# Reading the interface between a minibinder and CapF

The surface covered by this binder consisted mostly of loops, with a few strand residues alongside. It was rich in acidic side chains, interspersed with basic ones, prolines and phenylalanines. It belonged to a bacterial target, the capsular polysaccharide assembling protein CapF C-terminal domain-containing protein.

Target sequence: MSEKFEIKSDERGNLVEVFKFPGTGQIFYLTTNPGFTRGNHYHNRKIEKFCVIEGSALIRLRNRKTNEIKEYSVSGDRPEIVEMTLNWTHNIKNVGENEMKLLVWINEVFNPEDPDTFAEEV

Starting design, a helical minibinder of 91 residues: GKSELRTIKPLLEAMEEYLPELLKDAEFLKKEKEFLKFLEEVAKGPGVTEEDKKEIRKRFNELMKIFKKKAKSKKVIKQYEDQFEEIMANL

This is the structural model for those sequences.
Amino acid sequence: MSEKFEIKSDERGNLVEVFKFPGTGQIFYLTTNPGFTRGNHYHNRKIEKFCVIEGSALIRLRNRKTNEIKEYSVSGDRPEIVEMTLNWTHNIKNVGENEMKLLVWINEVFNPEDPDTFAEEV
Amino acid sequence: GKSELRTIKPLLEAMEEYLPELLKDAEFLKKEKEFLKFLEEVAKGPGVTEEDKKEIRKRFNELMKIFKKKAKSKKVIKQYEDQFEEIMANL
């Protein structure tokens, strides 16, 4: 038996919900076109881990209480995990010339009664 | 201040992530594009006027009307409305 997933698309690129593991979390696969940014939000409960697997990106986080900025230049050539913790508004920008591919883990499955996503610029 | 205008686009994106069906609604996408263009023009000006605020509310409400037809949770609808009102309060 196979299971097919819908690709959700806009001008920024594509998003696929890849895995859902109640109690453990959820993995998304996203693509982002050159120059586009995803994010600019924070969570009160959700923790996220980003891993760029292809392309180049700049990940930025701002601590909402102290205004401290953290930046990570990441590339699929040297994959690494960057964690988005509570109280840090965050985004990721494709700074390369080609499509950037990103895996995102979130510590809970999407909850339609409580999405826990609050818009705020880094 | 005027910098709060930049948070409206992330708010709309959060709504679209919550309810991906919006990305297939031609009316929503058209109104969203026009709204974002209007916000860019306001951002180029010296500040946000009361007339600008009235227009921002009007356009957000038009998008929210479409969102409400598809969204099922009144709690979540209120959450996004509250986020919008917080942005407006800080303009």

All structures and binding outcomes here were computed, not measured. Each variant was built on the best design so far, called the template, and compared with it.

## Glu13Asp and Val76Arg

With Glu13Asp and Val76Arg in the binder, the complex was predicted to be far less stable. In the template, Glu13 on helix 1 formed a salt bridge with target Arg12, while Val76 on helix 5 rested against target Glu113 and Pro115. The variant could not be placed reliably. A shortened acid or a bulky arginine might each disturb the fit, but the pair did not separate these effects. Neither edit was kept.

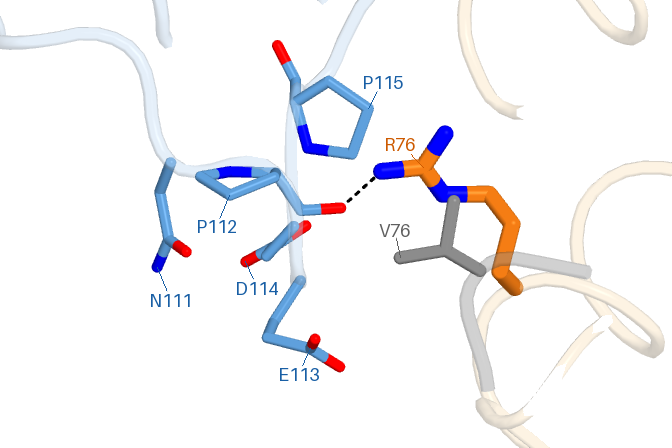
Val76Arg near target Glu113, Asp114 and Pro115, with the old side chain gray, the new one orange and target residues blue. Each close-up shows one of several predicted models, with close polar atoms joined by dashes; the description keeps to bonds found in a majority of the models.

## Glu17Leu

The Glu17Leu variant was modelled as binding far more loosely than the template and was dropped. Glu17, on helix 1, had only grazed target Arg12 and His41, yet leucine left no dependable binding arrangement. An acid can attract a nearby arginine with little direct contact, so the lost charge may have mattered.

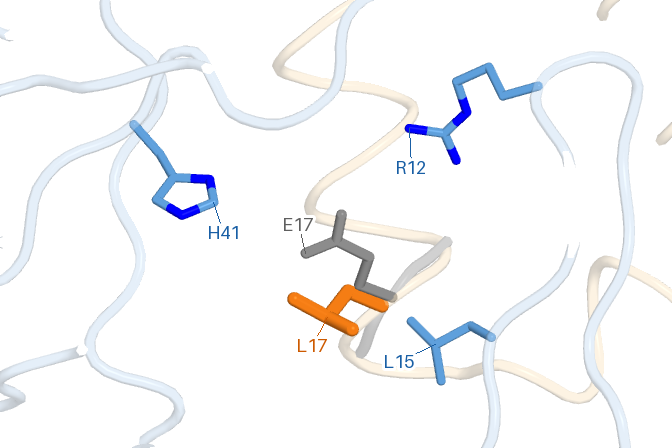
Glu17Leu beside target Arg12, Leu15 and His41.

## Arg6Lys

Arg6Lys gave a much poorer predicted binder, so arginine stayed. From helix 1, Arg6 lay against target Glu121 and formed a salt bridge with it. Lysine preserved the charge but yielded no convincing complex, suggesting that arginine's longer reach or broad guanidinium group was needed.

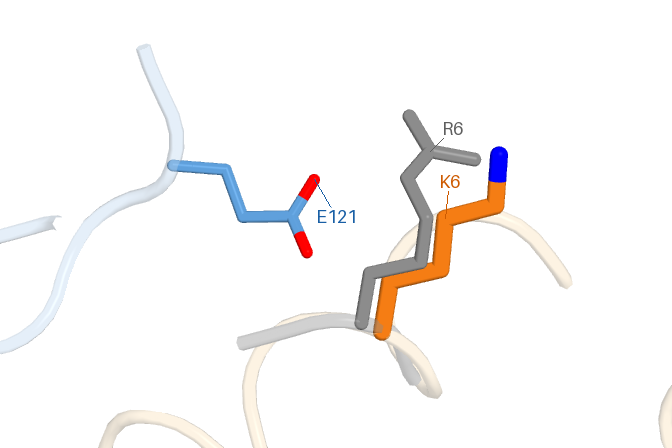
Arg6Lys beside target Glu121.

## Glu13Tyr

As for Glu13Tyr, the variant was predicted to bind much like the template, which stayed unchanged. Tyrosine gave up the salt bridge to target Arg12 but still leaned on that residue, and it added a hydrogen bond to target Glu11. One polar interaction may have compensated for the other.

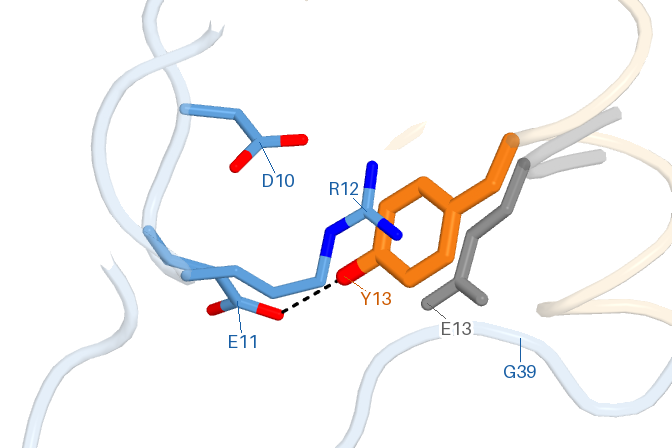
Glu13Tyr with target Asp10, Glu11, Arg12 and Gly39.

## Ser3Arg

Given Ser3Arg, the variant was expected to surpass the template by a wide margin, and it became the new template. Ser3, near the start of helix 1, had made no lasting contact, whereas arginine reached target Arg62 and Glu121.

Further along the helix, binder Thr7 gained contact with target Glu120 and a hydrogen bond to the Glu121 backbone, and binder Leu11 met target Ala119. Better seating of the helix plausibly outweighed the cost of placing a positive charge near target Arg62.

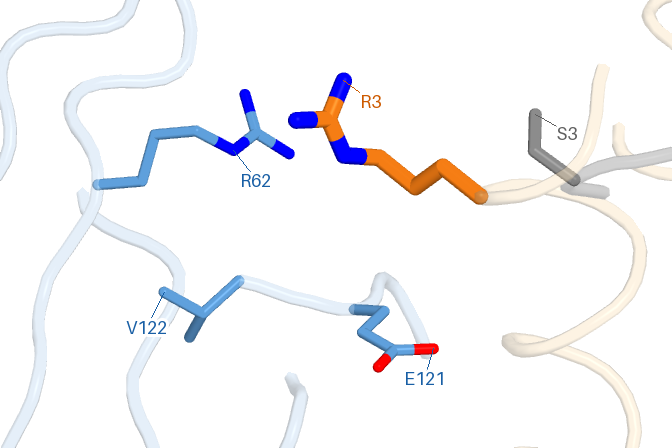
Ser3Arg with target Arg62, Glu121 and Val122.

## Leu11Ala

Leu11Ala made predicted binding much weaker and was set aside. Leu11 had extended from helix 1 to target Ala119, and with alanine the binder found no clear position. A methyl group was probably too short to maintain this nonpolar contact.

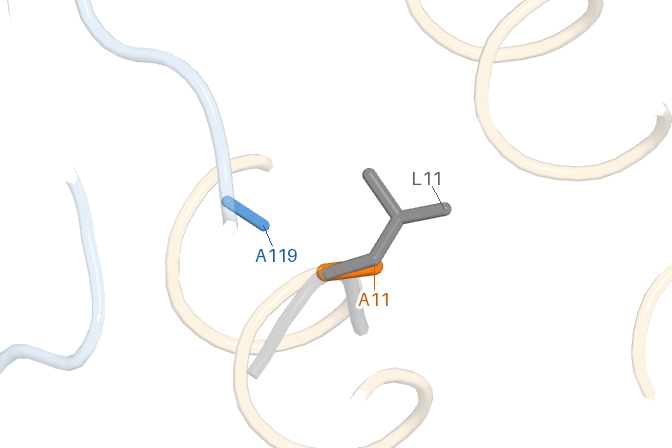
Leu11Ala opposite target Ala119.

## Gln83Asn

Once the binder acquired Gln83Asn, the modelled complex was more stable, and the edit was carried forward. Gln83, on helix 5, had touched target Phe118 and hydrogen-bonded to the backbone of target Thr117 and Ala119. Asparagine lost the Thr117 bond, kept the other interactions and also nestled against Ala119. Elsewhere, binder Leu23 parted from target Asp10. The shorter amide may have fitted more comfortably, although the contacts alone did not explain the gain.

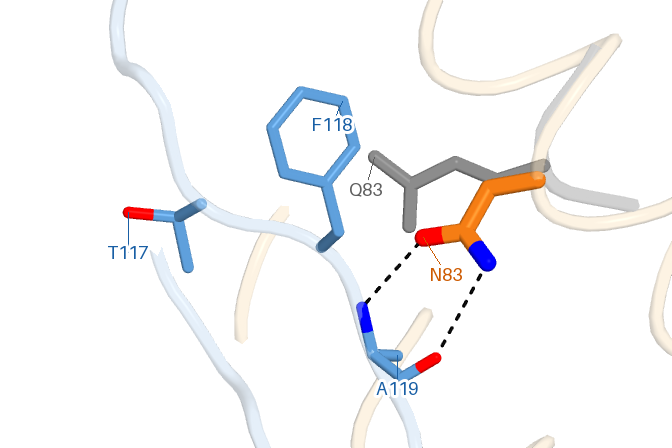
Gln83Asn with target Thr117, Phe118 and Ala119.

## Val76Arg

The variant with Val76Arg as its only new edit was computed to bind far more loosely and was not kept. Valine had sat against target Glu113 and Pro115, while arginine gave no trustworthy placement. Nearby acids might seem to invite a positive charge, but space was probably too tight. This edit could have accounted for the earlier paired result, leaving the effect of Glu13Asp unknown.

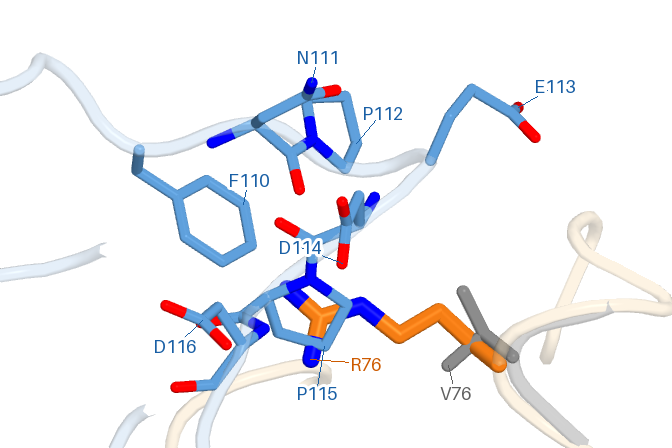
Val76Arg laid onto the earlier design's pose, with target residues Phe110 through Asp116.

## Gln79Ala

Gln79Ala produced a far poorer binder in the predictions, and the template stood. From helix 5, Gln79 lay against target Phe118 and hydrogen-bonded to the backbone of target Thr117. Alanine offered neither the reach nor the amide, which may explain why no well-defined complex emerged.

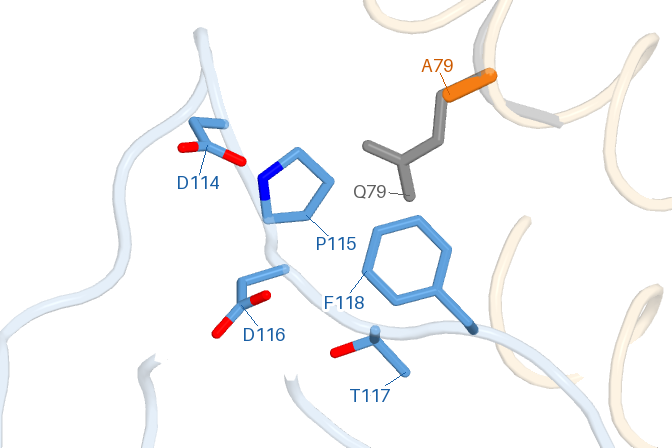
Gln79Ala laid onto the earlier design's pose, with target residues Asp114 through Phe118.

## Val76Glu

In the case of Val76Glu, predicted binding was much looser, and the edit was discarded. Valine's contacts with target Glu113 and Pro115 gave way to an uncertain arrangement. Glutamate probably combined excess length with repulsion from target Glu113 and Asp114.

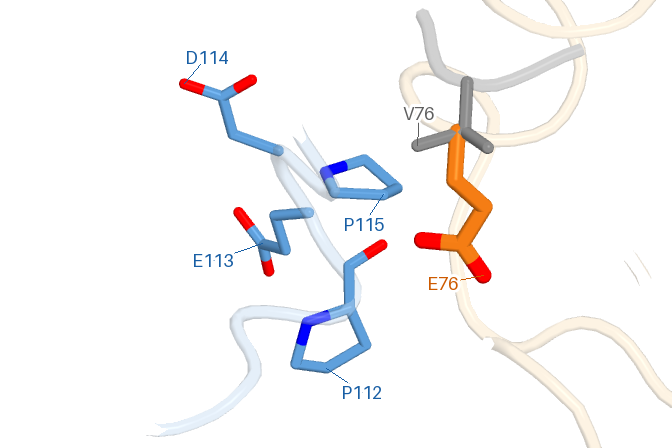
Val76Glu among target Pro112, Glu113, Asp114 and Pro115.

## Val76Ala

With Val76Ala, the variant was expected to outdo the template, and it took over that role. Alanine still touched target Pro115 but no longer reached Glu113. Binder Ser73, in a nearby loop, now settled against target Glu113, and binder Lys75 gained packing and a salt bridge with target Asp114.

Read alongside arginine and glutamate, this suggested that size mattered most at position 76. A small side chain may let its neighbors approach the target loop.

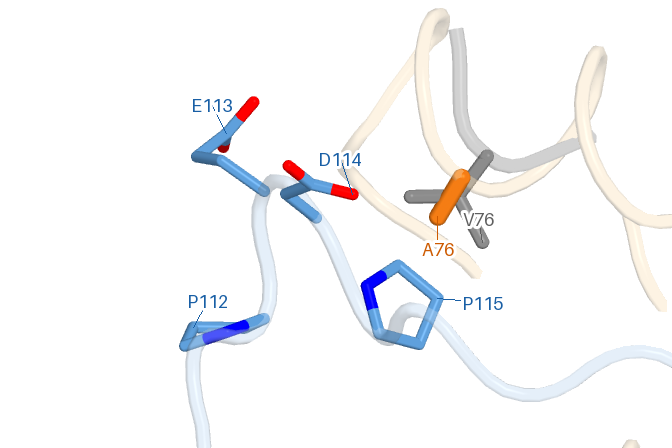
Val76Ala among target Pro112, Glu113, Asp114 and Pro115.

## Ala14Asn

Ala14Asn made no appreciable difference to predicted binding and was not adopted. Ala14, on helix 1, had just brushed target Thr117, and asparagine extended this faint contact to target His41, Phe118 and Ala119. Binder Gln79 traded its hydrogen bond to the target's Thr117 backbone for one to Asp114, while binder Leu11 lost target Ala119. Gains and losses seemed to cancel.

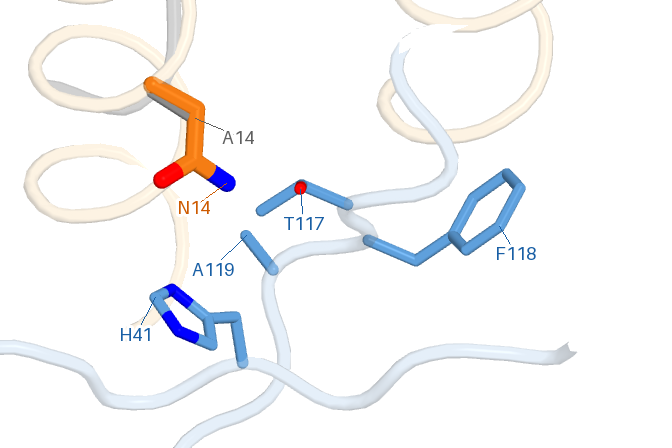
Ala14Asn with target His41, Thr117, Phe118 and Ala119.

## Arg3Ser and Gln79Phe

When the binder took on Arg3Ser and Gln79Phe, the computed complex was far less stable, and both edits were dropped. Arg3 had contacted target Arg62 and Glu121. Gln79 had lain against target Pro115 and Phe118 while bonding to the backbone of Asp116 and Thr117. The variant had no reliable docking position. Serine undid an earlier gain and a phenyl ring cannot make those hydrogen bonds, so either edit could have contributed.

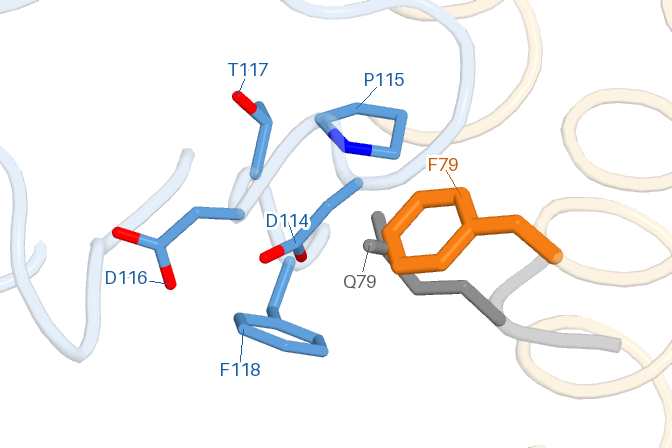
Gln79Phe with target residues Asp114 through Phe118.

## Glu17Asp and Glu32Arg

The variant carrying Glu17Asp and Glu32Arg was predicted to bind more tightly and became the template. By this stage Glu17 formed a salt bridge with target Arg12, which aspartate preserved despite lying near the like-charged target Asp10. On helix 3, Glu32 had made no consistent contact, and arginine only skimmed target Glu11.

Binder Lys24 also regained a salt bridge with target Glu6, while binder Glu13 came near another acid, target Glu11. A less negative binder may suit this acidic surface, but neither edit could be credited alone.

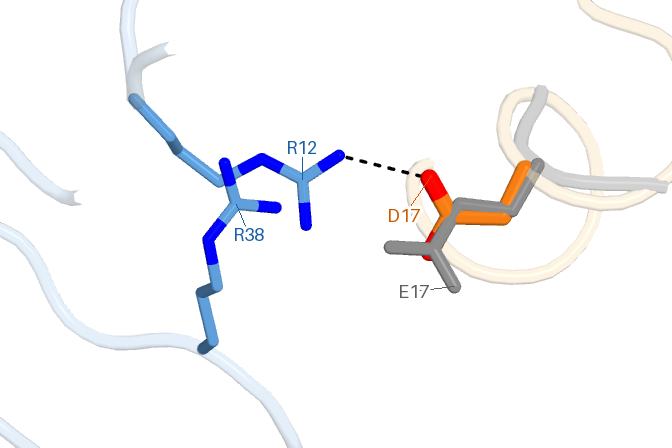
Glu17Asp with target Arg12 and Arg38.

## Pro20Ser

Pro20Ser left the binder on par with the template in predicted affinity and was not retained. On helix 2, serine rested against target Lys8 as proline had, and binder Leu23 recovered its contact with target Asp10. The proline ring appeared dispensable.

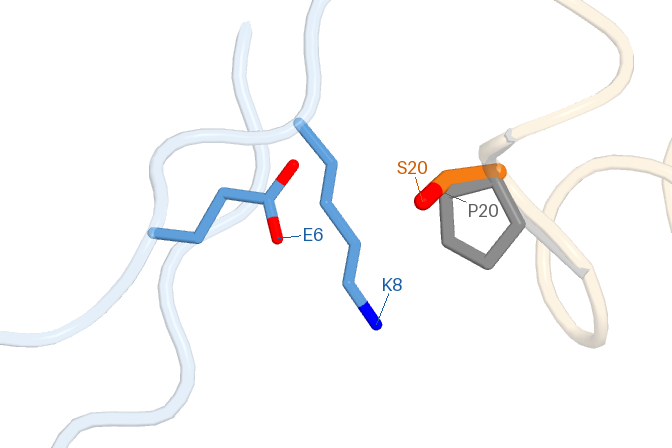
Pro20Ser near target Glu6 and Lys8.

## Thr7Leu and Asp17Trp

For Thr7Leu with Asp17Trp, the prediction was far looser binding, so the template remained. Thr7 had fitted against target Ala119 and Glu120 and hydrogen-bonded to the Glu121 backbone, while Asp17 had paired with target Arg12. No credible arrangement emerged with the larger, hydrophobic replacements. Both plausibly removed useful polar interactions, though their shares of the loss were unknown.

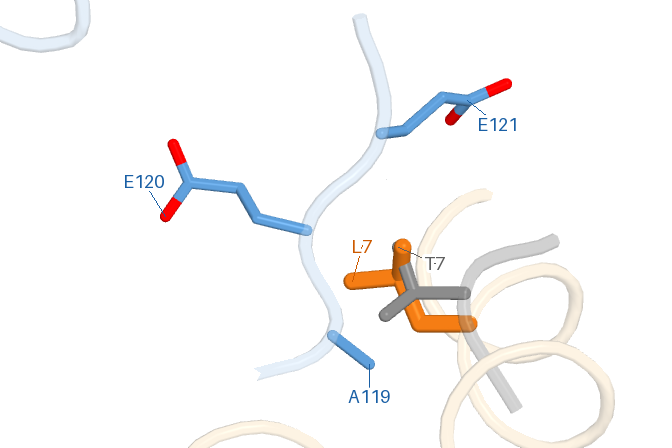
Thr7Leu with target Ala119, Glu120 and Glu121.

## Thr7Met

Given Thr7Met, the variant was expected to fall far short of the template and was set aside. Methionine touched target Asn40, Glu120 and Glu121, but lost threonine's contact with Ala119 and its hydrogen bond to the Glu121 backbone. Binder Arg3 also left target Arg62, and binder Arg6 no longer lay against target Glu121. The longer side chain may have unseated the start of helix 1.

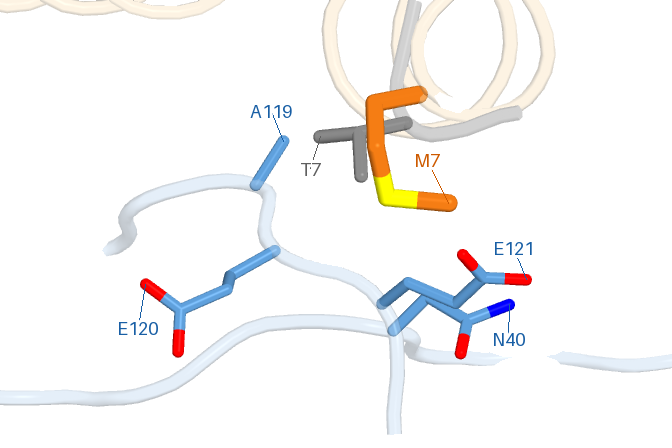
Thr7Met with target Asn40, Ala119, Glu120 and Glu121.

## Pro10Phe and Ala76Val

Together, Pro10Phe and Ala76Val made modelled binding weaker, and neither was kept. On helix 1, phenylalanine retained proline's contact with target Asn40 and also reached Glu121, while valine again touched target Glu113 as well as Pro115.

Binder Arg3 exchanged its packing against target Arg62 for a salt bridge with target Glu121 and a hydrogen bond to the Val122 backbone. However, binder Thr7 lost its bond to the target's Glu121 backbone, and binder Lys9 lost a salt bridge with target Glu11. Valine had already ranked below alanine, so the decline could not be pinned on phenylalanine.

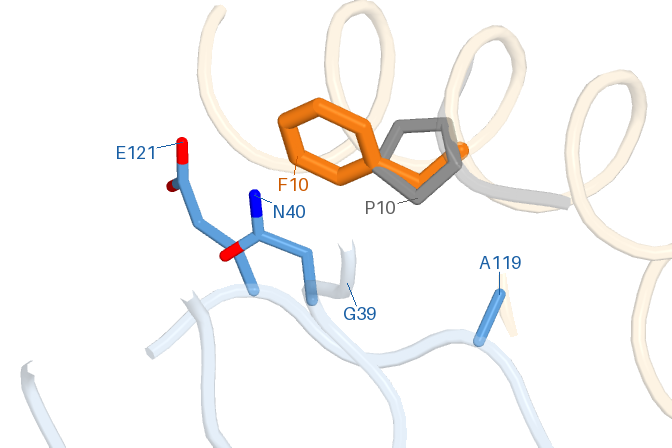
Pro10Phe with target Gly39, Asn40, Ala119 and Glu121.

## Pro20Ala

With Pro20Ala in the binder, the complex was predicted to be about as stable as before, and proline stayed. Like proline and serine, alanine lay against target Lys8, suggesting that several small side chains could supply this contact.

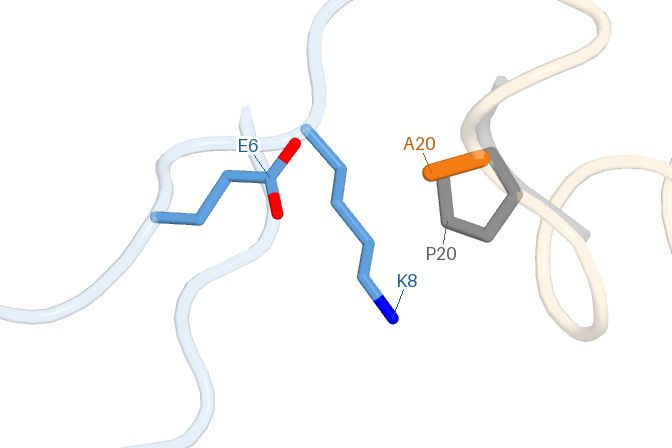
Pro20Ala near target Glu6 and Lys8.

## The resulting design

The best design overall carried Ser3Arg, Glu17Asp, Glu32Arg, Val76Ala and Gln83Asn. It was predicted to bind far better than the starting design, with a confidently modelled interface.

Final sequence: GKRELRTIKPLLEAMEDYLPELLKDAEFLKKRKEFLKFLEEVAKGPGVTEEDKKEIRKRFNELMKIFKKKAKSKKAIKQYEDNFEEIMANL

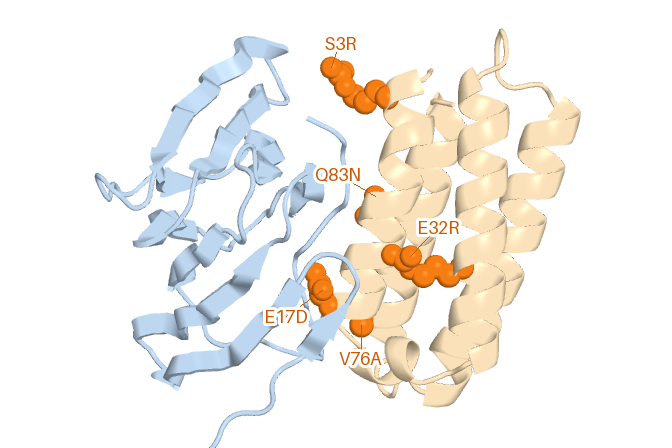
The whole final complex, with the target pale blue, the binder pale orange and side chains that differ from the start as orange spheres.

## What this target wants from a binder

The predictions favored an interface carried by helices 1 and 5. On helix 1, they preferred arginines at positions 3 and 6 around target Glu121, a compact, hydrogen-bonding threonine at 7, and leucine at 11 to reach target Ala119. An acid at binder position 17 suited target Arg12.

On helix 5, they favored a small alanine at 76 against target Pro115, with glutamine at 79 and asparagine at 83 lying against target Phe118 and bonding to the nearby backbone. Binder Tyr18 contacted target Phe110, Pro112 and Pro115 but was never varied. Binder positions 13, 14 and 20 tolerated the single edits tried.

The predictions argued against long charged residues at 76, lysine at 6, bulky hydrophobic residues at 7 or 17, and trimming 11 or 79 to alanine. Even on this acidic surface, a positive charge appeared useful only where the side chain also fitted.